# A minibinder for a Clostridium tertium transposase domain

The target is the transposase IS801/IS1294 domain-containing protein of Clostridium tertium.

Target sequence: MKWILNRDSELLPVHYFHIVFTVPDLFKEITKYNKRVIYNILFKAVSETVKETSLNTKNLGAITGFFSILHTWTQKLKLHPHIHCVVPGGGFSSDKLKWIKSPKNYFINVKILSTVFKGKYLNYIEKAFSA

Starting binder: MKISNPPMTAKELKEFFEEILDEVKGDKKLYKRLKRHIRKFMKNPPGFHGFMLLDDDDDEDDD

The predicted pose of the binder on its target:
Amino acid sequence: MKWILNRDSELLPVHYFHIVFTVPDLFKEITKYNKRVIYNILFKAVSETVKETSLNTKNLGAITGFFSILHTWTQKLKLHPHIHCVVPGGGFSSDKLKWIKSPKNYFINVKILSTVFKGKYLNYIEKAFSA
Amino acid sequence: MKISNPPMTAKELKEFFEEILDEVKGDKKLYKRLKRHIRKFMKNPPGFHGFMLLDDDDDEDDD
């Protein structure tokens, strides 16, 4: 257990954010019968949301990293799948020469994250199931 | 759609990773893969470090 975090002193450790992306219950039935498609759409929408909002100079203006995980193996998560995303409070400039630090208590406006995520998720769902 | 965005301390991050590792400790291949992905993220956070923990899905059956 200590070994996982023994090396975090080599990172640019300032702070992290726990971002949870969830979807409404109305998608429960299509998820039940299309798990792999839906989970891939979730990951893609989450990844693109975090990347695009982070790169926007009105927000962070950085190339960020993030760790995302989907939990479906517990009873409470099977009915309401969601992505847990861990994002460092910063990222690199586009030339990778500078570390751009986010404010300590503020990564990106939640309304911006929500709006972008909703648009991407609904668009991918529509493309996957409307043909 | 709901998004929460709380800040997370290093202690809370450690606890988060320990919890997910503990939930898969019964599957040695998945445990080793997840542990390796966590280490990669902690050493070099830039980039995408996605991982799916599916309770009986095909990724683990190929062994």

All the structures and binding outcomes here come from computation, and none has been measured.

## The helices and second strand

Our first trial makes four binder substitutions: K2R, L13A, F17M and K35Y. K2 pairs through its backbone with target T22, while the helical residues L13, F17 and K35 touch target Y16 and V86, F67, and W3, respectively. The variant ties with the starting design in silico, so that design remains our baseline. R2 keeps the pairing, A13 loses V86, M17 adds target L11, and Y35 finds no lasting partner. Gains and losses may cancel.

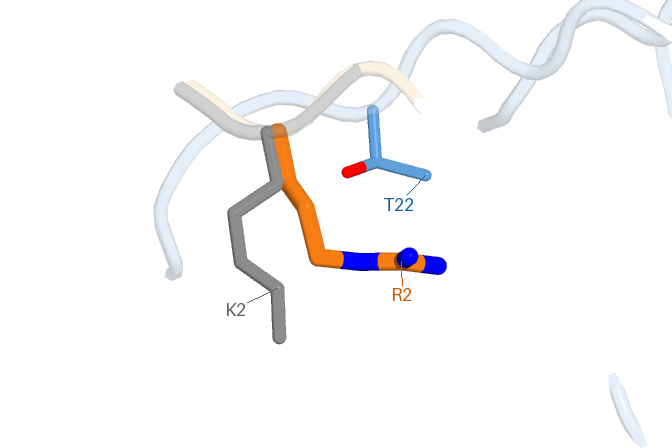
K2R beside target T22, with the old side chain gray, the new one orange and target residues blue. In every panel, a dashed line is a polar contact in that particular model; some don't hold up in repeat predictions, and the text doesn't count them.

Trial 2 combines A10F, F41T and F51H. A10 has no stable contact, F41 rests on target Y16, F66, F67, V86 and P88, and F51 pairs with the backbone of target S68 and L70. This variant underperforms in silico and is dropped. It has no reliable pose to inspect, but putting a small polar threonine against that broad hydrophobic patch is a plausible cause.

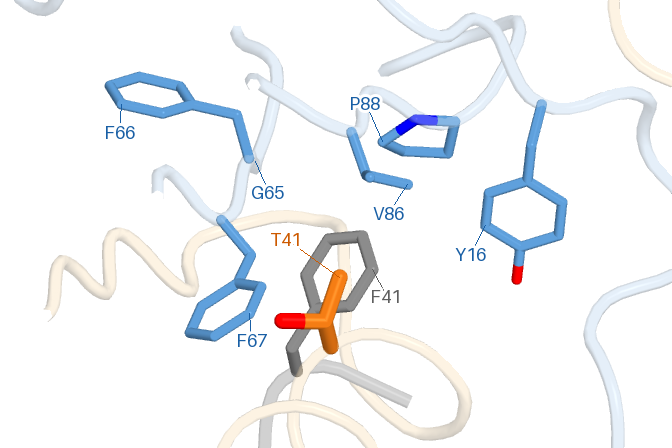
F41T with target Y16, G65, F66, F67, V86 and P88.

Trial 3 makes F51D alone, at that same backbone-paired position in the second strand. It is far superior by the score and becomes the baseline. D51 now lies against target F43 and S68, while binder M52 takes over the pairing with S68 and L70. The strand has slipped by one residue, and this new register probably matters more than the charge.

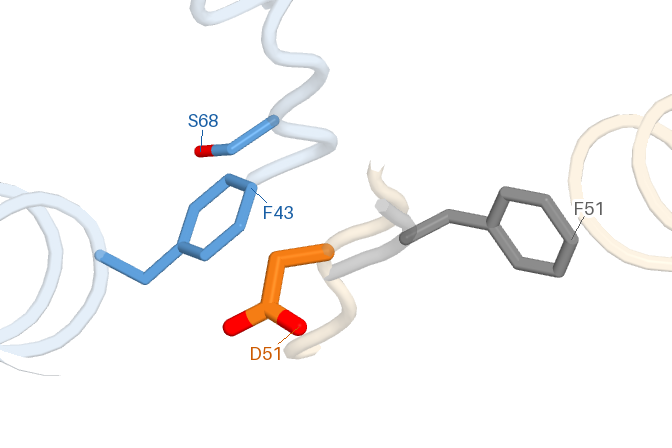
F51D with target F43 and S68.

## The loops and strand edges

Trial 4 brings P46A, D51R, M52F and D58F. P46 bonds to the backbone of target G65 and touches F92 and W99. D51 and M52 sit as just described, and D58 has no steady partner. The combination outperforms the baseline in silico and replaces it. A46 preserves the proline's contacts, R51 hydrogen-bonds to target N40, F52 adds packing on target F67, and F58 covers target K35, R36 and Y39. The extra aromatic packing and arginine's reach may both help, though we cannot separate them.

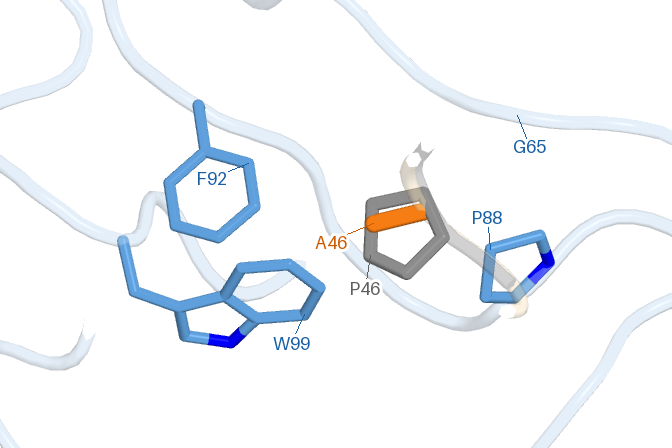
P46A with target G65, P88, F92 and W99.

Next come P7G, P45M, D55W and D57L. P7 touches target F17 and N105, and P45 touches target L12, P13, Y16 and P88. D55 forms a salt bridge with target K35 and hydrogen bonds with Y39 and T72, whereas D57 only grazes the target. The result is far inferior by the score, and we discard it. No dependable pose emerges. Losing two rigid prolines or the aspartate's polar network could be responsible.

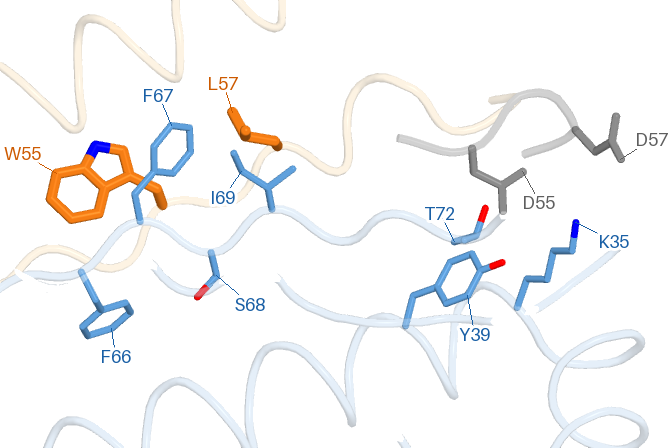
D55W and D57L, laid onto the earlier design's pose, with target K35, Y39, F66, F67, S68, I69 and T72.

Trial 6 makes S4K, P6I and L54W. In the first strand, S4 and P6 pair with target V20 and H18. In the second, L54 pairs with target L70 and T72 and touches I69 and H71. In silico this set outperforms the baseline, so all three carry forward. The pairings survive, and W54 lies against target H71 and W73. Its broad ring may suit those aromatic neighbours, and isoleucine generally fits a strand better than proline.

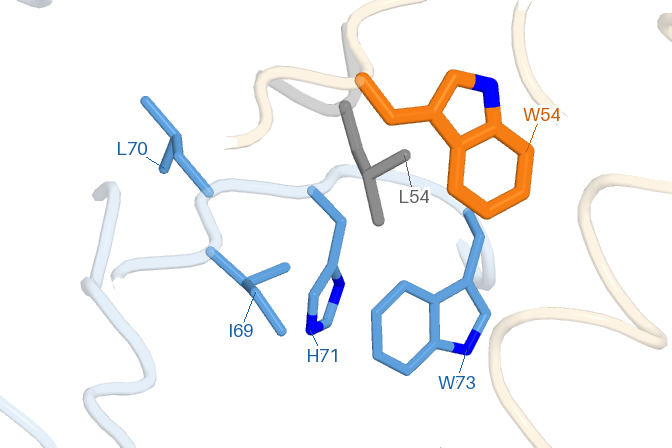
L54W with target I69, L70, H71 and W73.

Trial 7 is H49R. The histidine, at the start of the second strand, touches target K51, G65 and F66 and hydrogen-bonds to the backbone of T64. The score is essentially unchanged, and the baseline stays. R49 keeps that bond, and binder G50 gains pairing with target F66. Placing a positive charge near target K51 may offset the benefit.

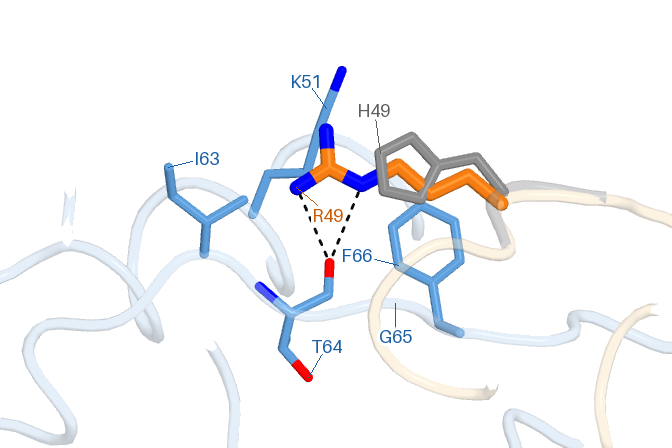
H49R with target K51, I63, T64, G65 and F66.

Trial 8 combines N5Q, W54M and E60D. N5 only brushes the target, W54 touches target H71 and W73, and E60 has a backbone hydrogen bond involving target R36. The variant draws level in silico and is not kept. The longer Q5 reaches the backbone of target F107 and I108, but M54 gives up W73 and D60 loses R36, perhaps an even trade.

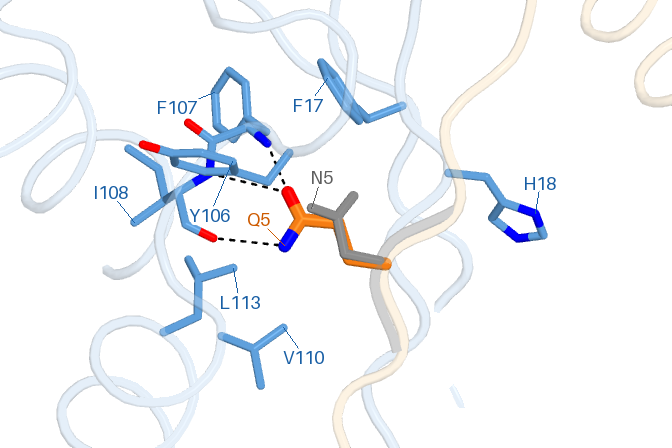
N5Q with target F17, H18, Y106, F107, I108, V110 and L113.

## The helical face and acidic tail

Trial 9 makes only L13F, where the first helix meets target Y16 and V86. Phenylalanine is inferior by the score, so leucine stays. The ring touches the same two residues, so the contacts offer no explanation. Since alanine was tolerated in the first trial's combination, excess bulk is a reasonable guess.

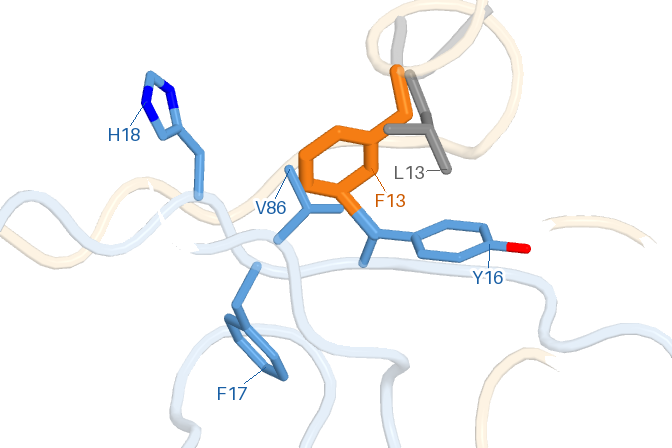
L13F with target Y16, F17, H18 and V86.

In trial 10 we have I6A, D57S, E60N and D63T. I6 pairs with target H18. In the tail, D57 skims target K35, while E60 and D63 engage target R36, the latter through a salt bridge. The set underperforms in silico and is left behind. A6 still pairs, but none of the new tail residues holds a contact. Less negative charge near this basic patch, or a weaker strand former at position 6, could explain it.

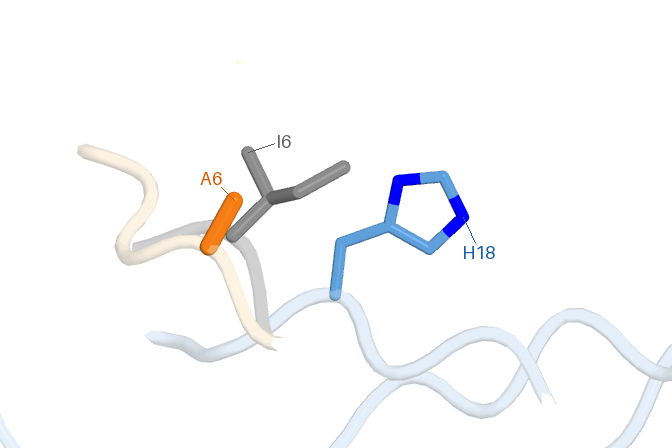
I6A with target H18.

Trial 11 joins H37R and D56P with H49R. H37, in the second helix, rests on target F67, H49 lies by target K51 and F66, and D56 scarcely reaches target T72. Together they are superior by the score and give us a new baseline. R37 retains F67, R49 sits as it did when tried alone, and P56 meets target W73. Because H49R alone was neutral, the gain probably needs at least one of the others. Proline may steady the strand's exit against the tryptophan ring.

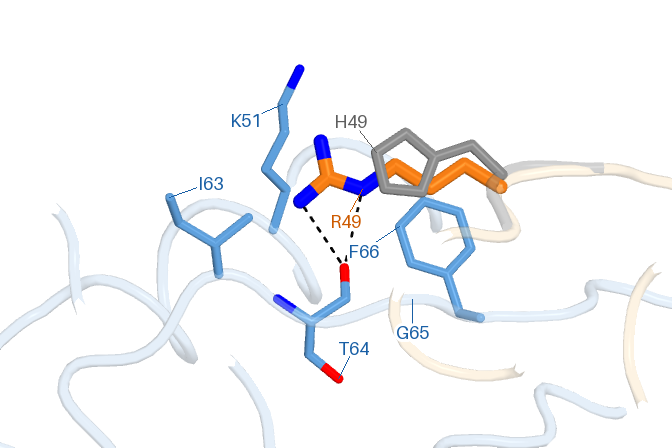
H49R with target K51, I63, T64, G65 and F66.

## Around the central sheet

Trial 12 tests M8I, I38F and R49Y. M8 pairs with target Y16 and packs against it and H18, I38 touches target F67, and R49 lies near target K51. The variant underperforms the baseline in silico and is set aside. Each new residue gains contacts, and Y49 removes the like-charge pairing, yet binder F17 and L34 both lose target F67. The larger F38 may crowd its neighbours off that ring.

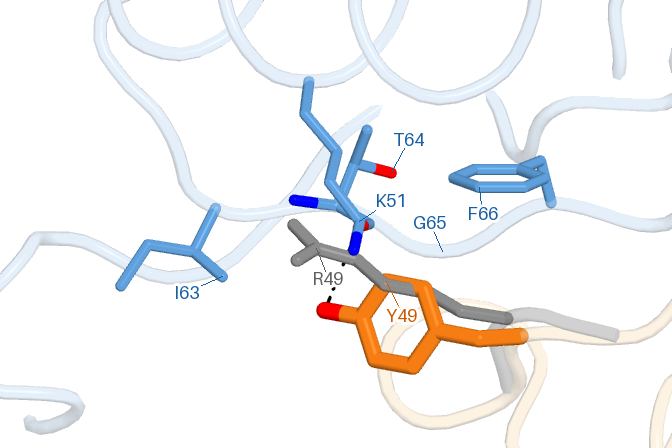
R49Y with target K51, I63, T64, G65 and F66.

Trial 13 makes K2R, P45D and R51I. K2 pairs with target T22, P45 rests on target Y16 and P88, and R51 touches target F43 while bonding to N40. By the score, this design is far inferior, and the baseline stands. R2 still pairs, and D45 gains a salt bridge to target R7 and a hydrogen bond to Y16, but I51 loses N40. That loss, or a charge replacing a rigid proline on a hydrophobic surface, may outweigh the new bonds.

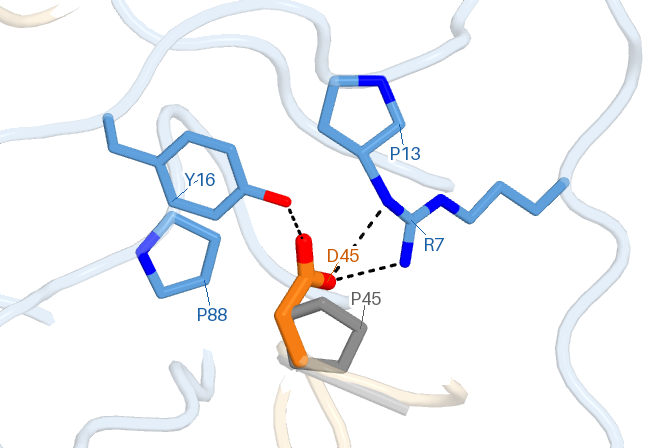
P45D with target R7, P13, Y16 and P88.

Trial 14 combines I38S, R51F and F52L. I38 touches target F67, R51 bonds to target N40, and F52 covers target F67 and I69 from within the paired strand. The trio underperforms in silico and is not adopted. S38 hardly reaches F67, F51 cannot bond to N40, and L52 keeps the same partners with a smaller side chain. Thinner packing and the lost bond are both plausible costs.

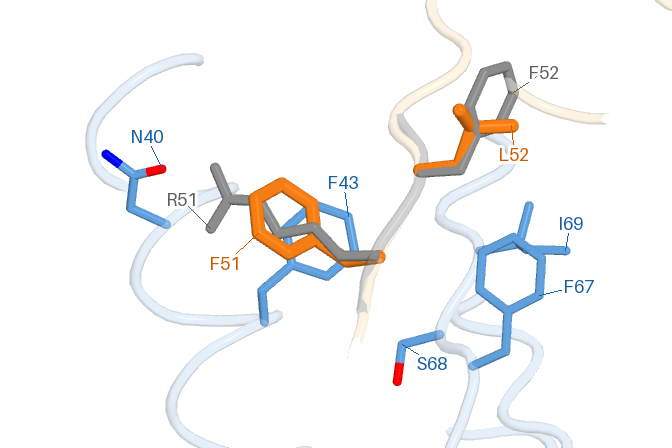
F52L and R51F with target N40, F43, F67, S68 and I69.

Trial 15 is A10R, at a first-helix position that just grazes target V14 and Y16. It matches the baseline by the score, and alanine stays. R10 packs against Y16 and hydrogen-bonds to it, but binder D55 and D62 lose hydrogen bonds elsewhere. A new bond at the rim may simply be worth little.

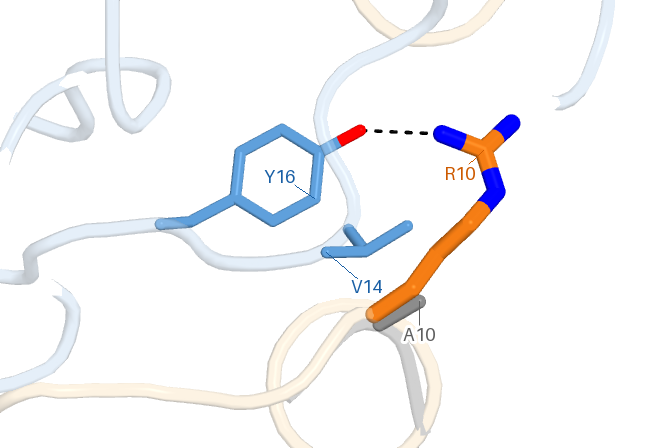
A10R with target V14 and Y16.

Trial 16 makes K4Y, F58S and E60W. K4 pairs with target V20, F58 covers target K35, R36 and Y39, and E60 bonds to R36. In silico the outcome is a tie, leaving the baseline in place. Y4 adds packing on target V20 and T22. S58 nearly lets go, while W60 settles on target R36, Y39 and N40, so one aromatic residue may be standing in for another.

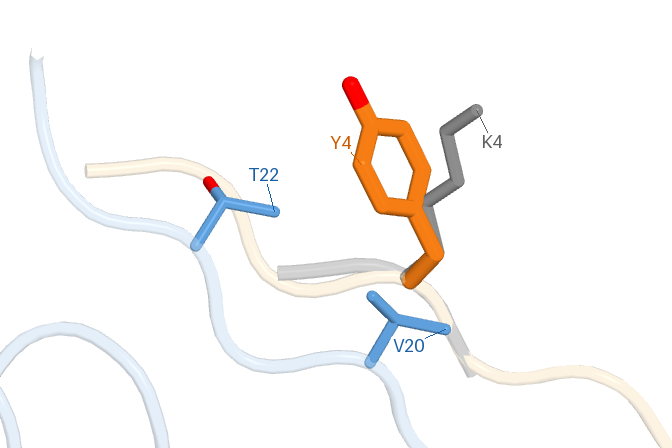
K4Y with target V20 and T22.

## The whole interface

The best design comes from trial 11. It far outperforms the start in silico, with a confidently predicted interface. Relative to the start, it carries S4K, P6I, H37R, P46A, H49R, F51R, M52F, L54W, D56P and D58F.

Final binder: MKIKNIPMTAKELKEFFEEILDEVKGDKKLYKRLKRRIRKFMKNPAGFRGRFLWDPDFDEDDD

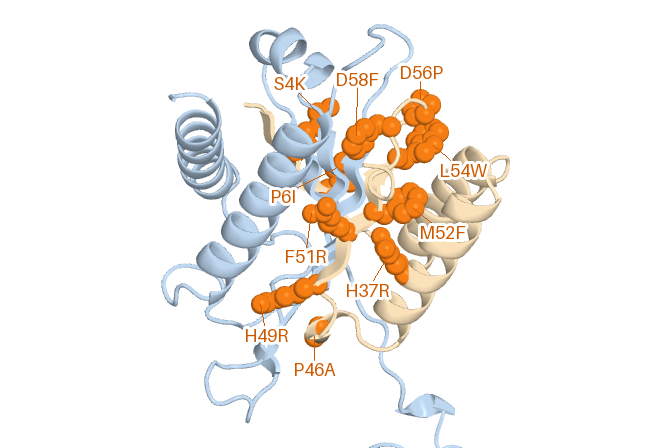
The final complex, with the target pale blue, the binder pale orange and side chains that differ from the start as orange spheres.

The predictions favor a binder that pairs with two target strands. Binder positions 2, 4, 6 and 8 follow target T22 back to Y16, with hydrophobic M1 and I3 alongside. Positions 50, 52 and 54 follow target F66 to T72, in the register that arrives with the single most helpful substitution.

Between these strands, the favored design covers target Y16, F67, I69 and V86 with hydrophobic side chains: leucine at 13, isoleucine at 38, and phenylalanines at 16, 17, 41 and 52. It keeps proline at 45 and a polar residue at 51 that reaches target N40. Its tail offers aspartate at 55, proline at 56, an aromatic ring, and further acidic residues near target K35 and R36.

The predictions argue against phenylalanine at 13. Less certainly, because these changes come in groups, they also disfavor resizing 38, shrinking 41, replacing P45 and stripping charge from the tail. Extra contacts alone do not reliably improve predicted binding.